Interviewer: The target is a bacterial SMI1/KNR4 family protein, or possibly one domain of it, with this sequence: MDTQLIKQITEMLNKLPNSICRINNSIDEGWIAAGESEFNLKLPEYYRWFIKNYDSITLWGELIKTVFPPEYRDDADQDIFYTYNWNINYNKDNHDKLFFLEVNDIGFFYFKVINNKANEEVYCFDLSTGNHDLYAENFLDFLKIEIPKIYSNYL

The starting design is a 75-residue minibinder: SILDELEAVLGPGGVKAPNGYVYIRWYDPVRGKWRSVLFPSNDAEAVEALAEQFADSFPPEALELIYRYRDELRQ

Predicted complex (target, then binder):
Amino acid sequence: MDTQLIKQITEMLNKLPNSICRINNSIDEGWIAAGESEFNLKLPEYYRWFIKNYDSITLWGELIKTVFPPEYRDDADQDIFYTYNWNINYNKDNHDKLFFLEVNDIGFFYFKVINNKANEEVYCFDLSTGNHDLYAENFLDFLKIEIPKIYSNYL
Amino acid sequence: SILDELEAVLGPGGVKAPNGYVYIRWYDPVRGKWRSVLFPSNDAEAVEALAEQFADSFPPEALELIYRYRDELRQ
């Protein structure tokens, strides 16, 4: 992983108030491992780094999806594995997509899943146009794009 | 308890608290969707952040109970 990018993102995130982004005090590595094993799916490394170090972040009034304990996952629309499971079983046109941010009435941000691995690149689906476009090279680059748009006042 | 009162406001199954975590699920009428969060049961800062993030989406009674729960954790 790019250590300079991690340093830049860490400095940016540490400027945000706890109501927007908190240092991780709940998510257990075991919850991530359990979800990866259960769904035979490897999370993108930069996204995995983020959820290990931060509980979540609010962007555009929405929480980035995260990971819950397995015993809560079936009721948890904020659990990224629950969302993936929904796609493979009930939203089959999107069976190859791992959604991590759903912005009401605007669209989705997701990772492509290829050969049981979520790729690092971030794609955006725009509800108004129906287009899917490459948005960022990885999850931390995605944050580097989005945070200044929303939270320039804290930076 | 405050969490029992919160579940009464949010509906059955809207609050669960086993194994050192608190799970909250509620309907957000502003955005027309169900939401869920999970945080450590002893983390008053996580509770405060939840209240601040979603102040506009909770019933007012639920929001007051969430702040009372934060205050209880700080004692």

What does the site look like?

Designer: The target offers a hydrophobic patch of W31, F68, P69 and Y72, acidic residues including E62, D75 and D77, and polar loop residues such as S19, N25 and S26. The binder meets these mainly with its three strands and second helix. All the structures and binding effects here are computed, so however plausible, they remain predictions. Each step is compared with the baseline, the best design so far.

Interviewer: Is predicted binding diminished in the Y23N+S36N variant?

Designer: Yes, it is diminished. In the binder's second strand, Y23 rests against target F68 and Y72 and hydrogen-bonds to the backbone of target D75. In the third, S36 hydrogen-bonds to target D77. The variant has no reliable pose, so its contacts are unknown, but a small, polar asparagine probably covers those aromatic rings poorly. The baseline stays.

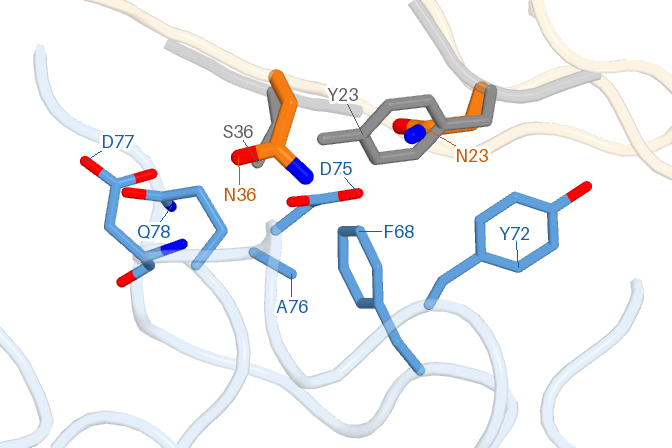
Y23N+S36N near target F68, Y72, D75 and D77, with old side chains gray, new ones orange and target residues blue. Dashes in these pictures mark polar contacts in a single prediction; the discussion ignores those that don't recur across predictions.

Interviewer: After S36D+L38A, is the binder predicted to attach better?

Designer: No, far less well, and its placement is uncertain. Binder L38, in the third strand, touches target W31, F68, P69 and Y72, and alanine is probably too short to fill that space. Aspartate at 36 would also put a negative charge beside target D77. Either could hurt, and neither is kept.

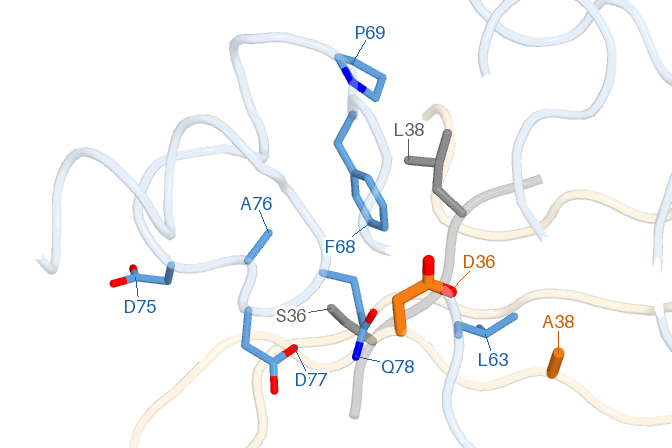
S36D+L38A with target F68, P69, D75 and D77.

Interviewer: Is Y21K+E45L likely to harm binding?

Designer: Yes, it is likely very harmful, so the baseline stands. Binder Y21, in the second strand, lies against target S26 and W31, while E45 in the second helix only grazes target N18 and R22. No convincing pose emerges. I suspect the loss of the ring, since lysine offers a tryptophan no comparable flat surface.

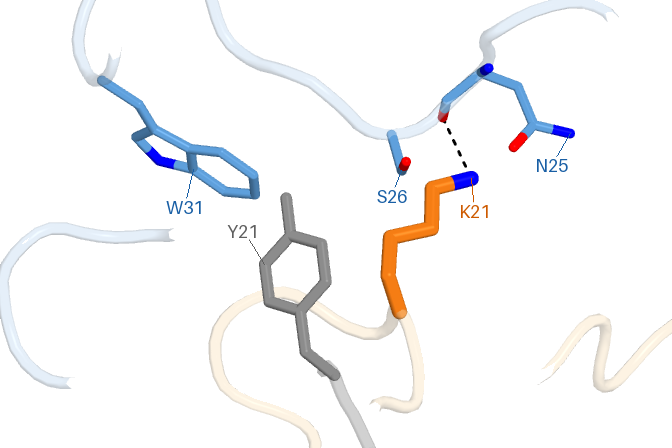
Y21K beside target N25, S26 and W31.

Interviewer: If P18K+W34R were the only difference from the baseline, would predicted binding remain the same?

Designer: No, it would increase, and this becomes the baseline. In the binder's first strand, K18 keeps proline's contact with target Y72 and adds a backbone hydrogen bond to it. Unlike proline, lysine has a backbone NH to donate, which may help. Position 34, in the third strand, only brushes target D77 before and after. Binder N19 also gains a hydrogen bond to target E71, and binder R25 a salt bridge to target D75.

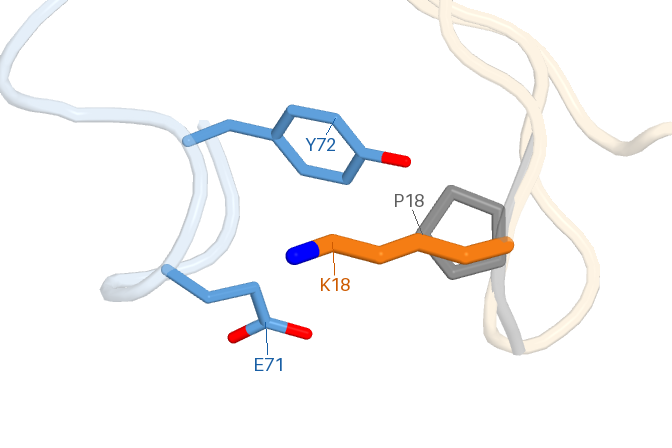
P18K beside target E71 and Y72.

Interviewer: Does A17M+D43Y diminish predicted binding?

Designer: Yes, greatly, and it is set aside without a dependable pose. Binder A17, in the first strand, hardly reaches target Y72. But D43, in a binder loop, forms a salt bridge with target R22 and a hydrogen bond with target N25. Tyrosine is bulky and uncharged, so that edit seems the likelier cause.

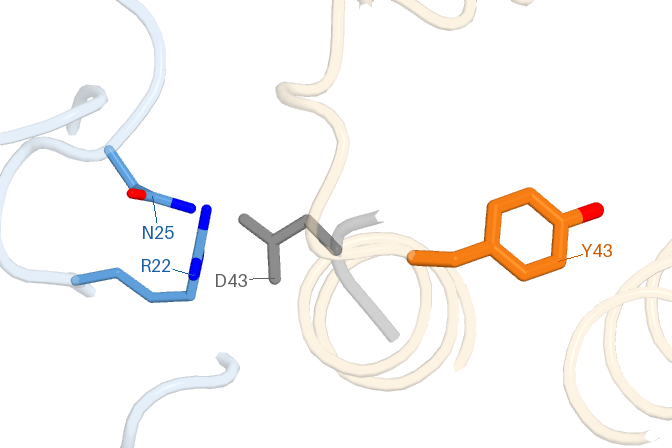
D43Y laid onto the earlier design's pose, with target R22 and N25.

Interviewer: With Y21R+A49L, should we expect better attachment?

Designer: No, much poorer attachment, and the baseline holds. Binder Y21 hydrogen-bonds to the backbone of target S26 besides contacting S26 and W31, and A49 in the second helix sits against target S19. The variant cannot be placed reliably. Both basic replacements for Y21 have fared badly, which suggests the ring matters, though each came with another edit.

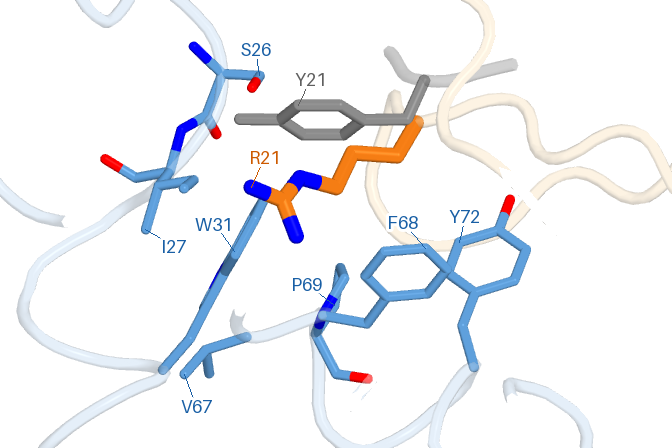
Y21R laid onto the earlier design's pose, with target S26, W31, P69 and Y72.

Interviewer: Is Y23M+P40R likely to be harmful?

Designer: No, it is likely beneficial, and both edits carry forward. Binder M23 gives up the hydrogen bond to target D75 but still lies against F68 and Y72, so hydrophobic cover may be what counts there. In the third strand, P40 rests on target N25 and S26, whereas R40 hydrogen-bonds to the N25 backbone. Binder Y21 gains packing and a backbone hydrogen bond with target Y72, as K18 loses its packing there. Binder R25 trades its salt bridge with target D75 for a hydrogen bond to that residue's backbone.

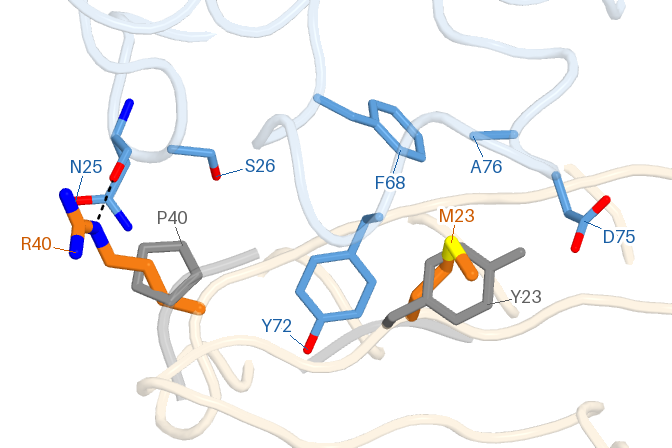
Y23M+P40R with target N25, S26, F68, Y72 and D75.

Interviewer: Would G32R+Y67R leave predicted binding unchanged?

Designer: No, it would rise, giving a new baseline. Binder G32, in the third strand, has no lasting contact, whereas arginine reaches target D105 and forms a salt bridge. Position 67, in the third helix, makes no stable contact either way. The new charge pair is a plausible explanation, and the gain comes despite binder E45 losing its contacts with target N18 and R22.

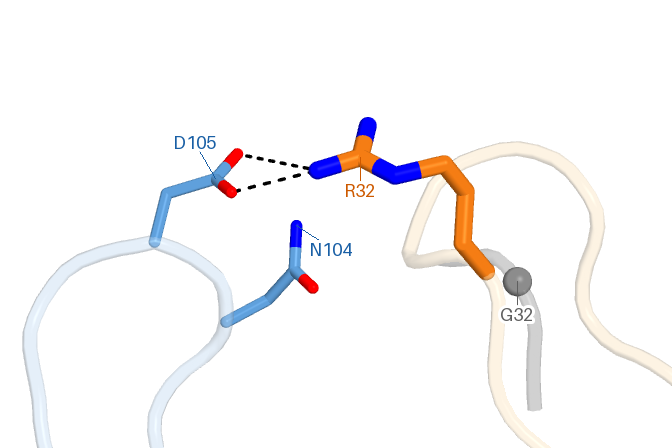
G32R beside target N104 and D105.

Interviewer: Is predicted binding diminished by R34K+A49L?

Designer: No, it is about the same, so we keep the baseline. Binder K34 skims target D77 just as arginine does. L49 adds target N18 to the S19 contact, and binder E45 reconnects with target N18 and R22. However, binder E52 loses its hydrogen bond to target S19, and Q53 its packing there. The gains and losses may cancel.

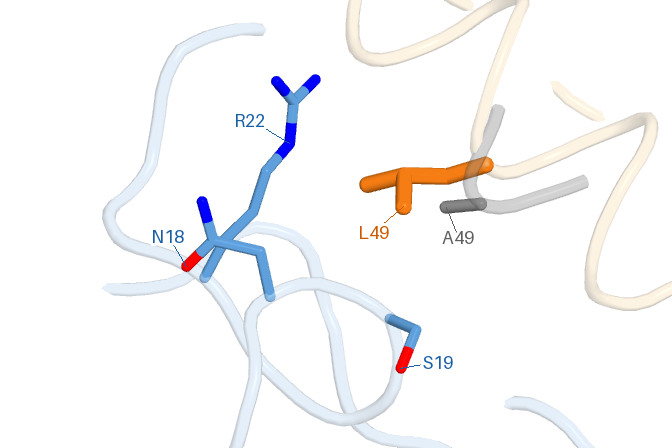
A49L beside target N18, S19 and R22.

Interviewer: After R35Y+D43N, is the modelled attachment better?

Designer: No, it is far weaker, and neither edit stays. In the binder's third strand, the salt bridge from R35 to target E62 becomes a hydrogen bond from tyrosine. N43 loses the salt bridge to target R22 and scarcely meets N25. Binder R25 picks up salt bridges to target D75 and D77, but these apparently cannot compensate.

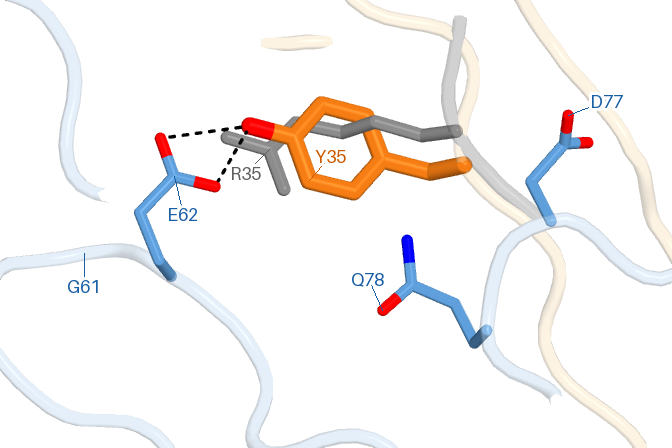
R35Y beside target G61, E62, D77 and Q78.

Interviewer: Is R31Y+R34Y likely to harm binding?

Designer: Yes, it is likely harmful, and we drop it. Binder loop position 31 still leans on target N104, and 34 still only grazes target D77, so their contacts explain little. Binder K33 does lose a hydrogen bond to the backbone of target E102, and removing positive charge near an acidic surface may contribute.

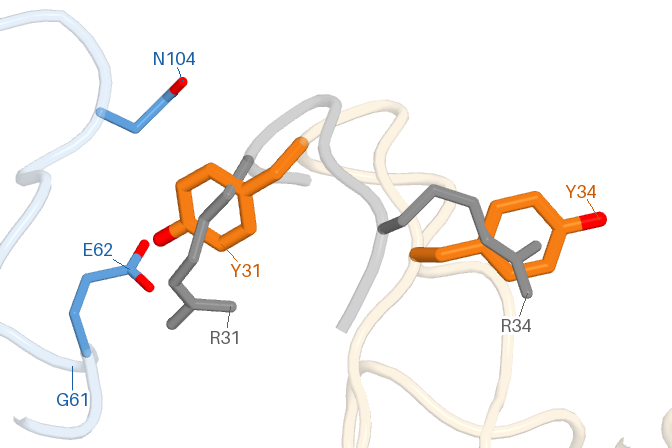
R31Y+R34Y with target G61, E62 and N104.

Interviewer: If only R34L+D43N were changed, would modelled binding remain the same?

Designer: No, it would fall sharply, so the baseline stays. Binder L34 remains marginal to target D77, while N43 holds neither target R22 nor N25. Binder Y21 also lets go of target S26. Asparagine is nearly aspartate's shape, so a second large drop with D43N points toward the missing charge.

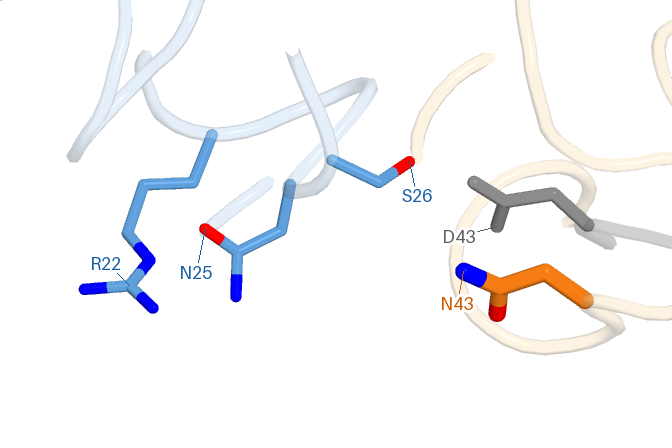
D43N beside target R22, N25 and S26.

Interviewer: Is predicted binding diminished in M23Q+R40P?

Designer: Yes, severely, and it is not carried forward. Binder Q23 keeps target Y72 but loses F68. Proline at 40 touches target S26 and gives up arginine's hydrogen bond and packing with N25. The shares cannot be separated, but both polar amides tried at 23 appear in weaker designs, consistent with a preference for hydrophobic bulk.

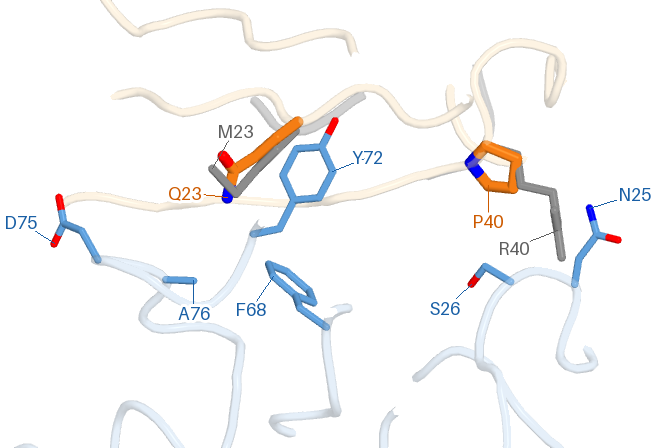
M23Q+R40P with target N25, S26, F68 and Y72.

Interviewer: Does A17V+F54D make for better predicted attachment?

Designer: No, much worse, and the baseline stands. Binder V17, like alanine, hardly meets target Y72. F54 in the second helix rests on target L63, and aspartate loses that contact, as one might expect of a charge facing leucine. Binder K33, R35 and S36 also lose bonds to target E102, E62 and D77 respectively, so F54 may help seat the neighbouring strand.

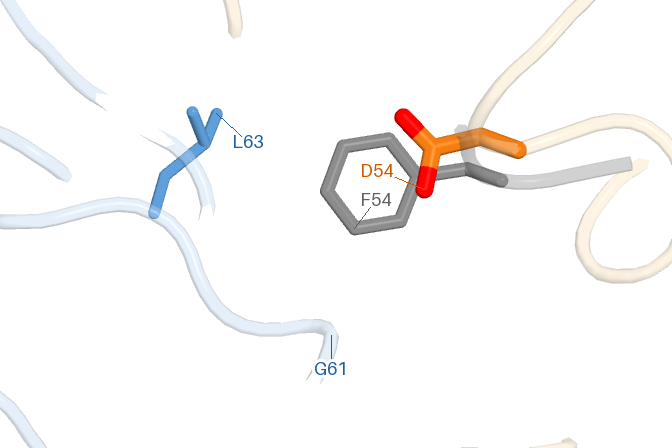
F54D beside target G61 and L63.

Interviewer: Is K33H+D43V likely to be harmful?

Designer: Yes, likely very harmful, so it is discarded. Binder K33, in the third strand, makes a salt bridge to target E62 and a hydrogen bond to the E102 backbone. Histidine retains only E62, through packing and a hydrogen bond. V43 loses target R22 and N25, and binder Y21 again loses target S26. Every replacement of D43 has accompanied a large drop.

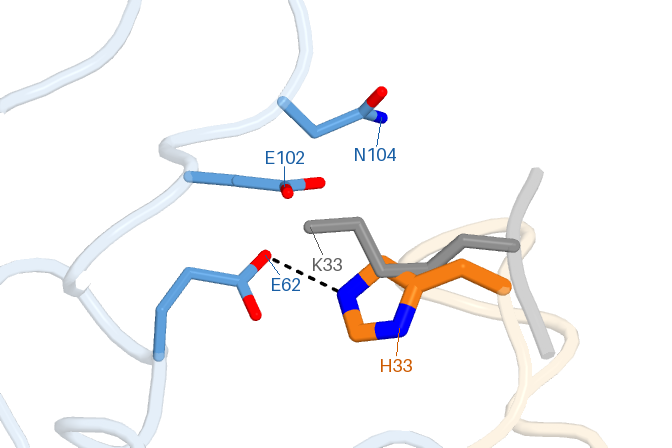
K33H beside target E62, E102 and N104.

Interviewer: With R25E+K33H as the only difference, would predicted binding remain the same?

Designer: Yes, about the same, and the baseline is retained. In the binder's second strand, E25 gives up arginine's packing and hydrogen bond with target D75, while H33 hydrogen-bonds to target E62. The contacts don't explain why these losses cost so little. Still, K33H is tolerated here, which strengthens the case against D43V in the previous step.

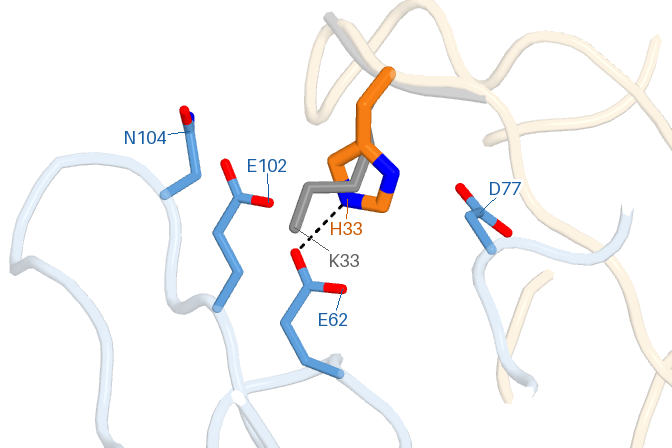
K33H with target E62, D77, E102 and N104.

Interviewer: Does R32K+K33F diminish predicted binding?

Designer: Yes, it does, and neither edit is kept. Binder K32 fails to hold the salt bridge to target D105, perhaps because lysine has less reach than arginine. F33 lies against target E62 but, unlike lysine or histidine, offers it no polar partner, and the bond to target E102 goes too.

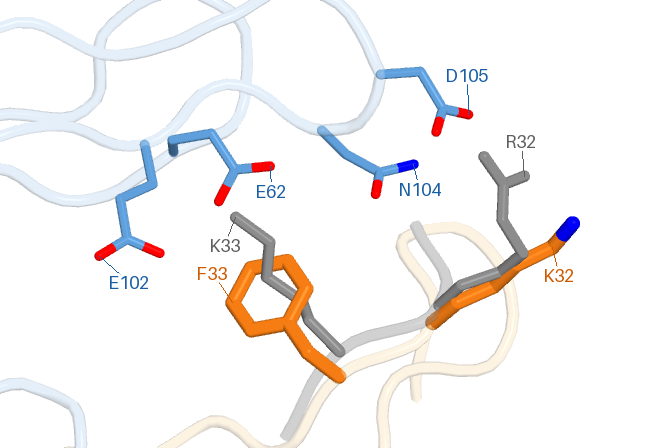
R32K+K33F with target E62, E102, N104 and D105.

Interviewer: After M23Y+R35Y, is the binder expected to attach better?

Designer: No, about as before, so the baseline stays. Binder Y23 covers target F68 and Y72 and regains its hydrogen bond to the D75 backbone. Y35 replaces the salt bridge to target E62 with packing and a hydrogen bond. Binder R34 now pairs with target D75, while K16 and N19 lose their bonds to target E71. Since R35Y is tolerated here, D43N looks the likelier cause of their earlier joint drop.

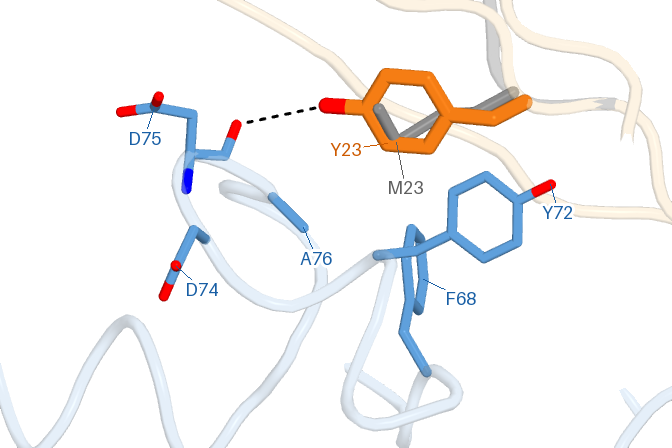
M23Y beside target F68, Y72 and D75.

Interviewer: Is L38M+E52H likely to harm binding?

Designer: Yes, it is likely harmful, and is not adopted. Binder M38 keeps target W31, F68 and P69 but exchanges Y72 for S26, and binder Y21 loses its hold on target S26. In the second helix, H52 keeps glutamate's packing and hydrogen bond with target S19. I infer that branched leucine fits the patch better, though the lost charge at 52 could also matter.

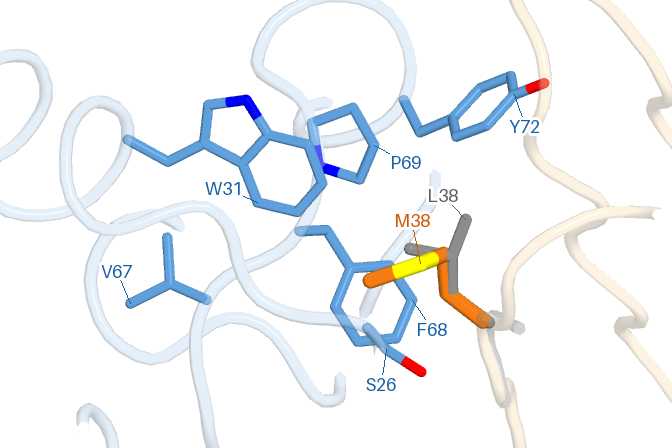
L38M with target S26, W31, F68, P69 and Y72.

Interviewer: Which design comes out best overall?

Designer: The one carrying P18K+Y23M+G32R+W34R+P40R+Y67R. It is predicted to bind far better than the start, with a confidently modelled interface. Its sequence is: SILDELEAVLGPGGVKAKNGYVMIRWYDPVRRKRRSVLFRSNDAEAVEALAEQFADSFPPEALELIRRYRDELRQ

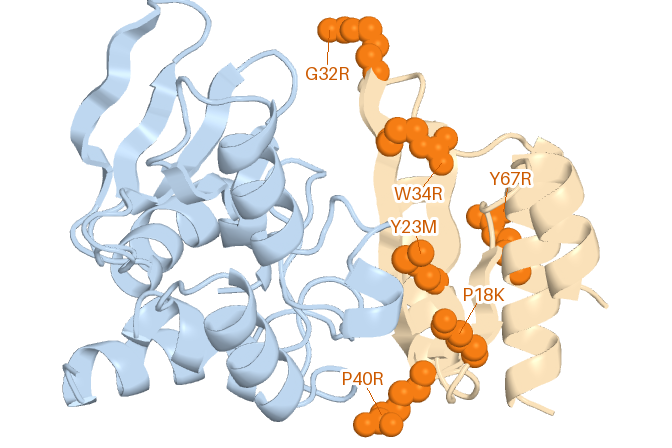
The final complex, with the target pale blue, the binder pale orange and side chains that differ from the start as orange spheres.

Interviewer: What does this target want from a binder?

Designer: Edits came in pairs, so single positions are judged by inference. The predictions favor a hydrophobic centre over target W31, F68, P69 and Y72, made of binder Y21, leucine at 38, and methionine or tyrosine at 23, with F54 covering target L63 nearby.

Around that, they favor aspartate at binder 43 facing target R22 and N25, and arginine at 32 reaching target D105. Binder 33 and 35 do well with side chains that can form a salt bridge or hydrogen bond with target E62. The better designs also have lysine at 18 by target Y72 and arginine at 40 by target N25, and they retain serine at 36 by target D77.

The predictions argue against polar or charged replacements in the hydrophobic centre or at 54, shrinking L38, and stripping positive charge from several positions across 31 to 34 at once. Most consistently, they argue against giving up the binder's aspartate at 43.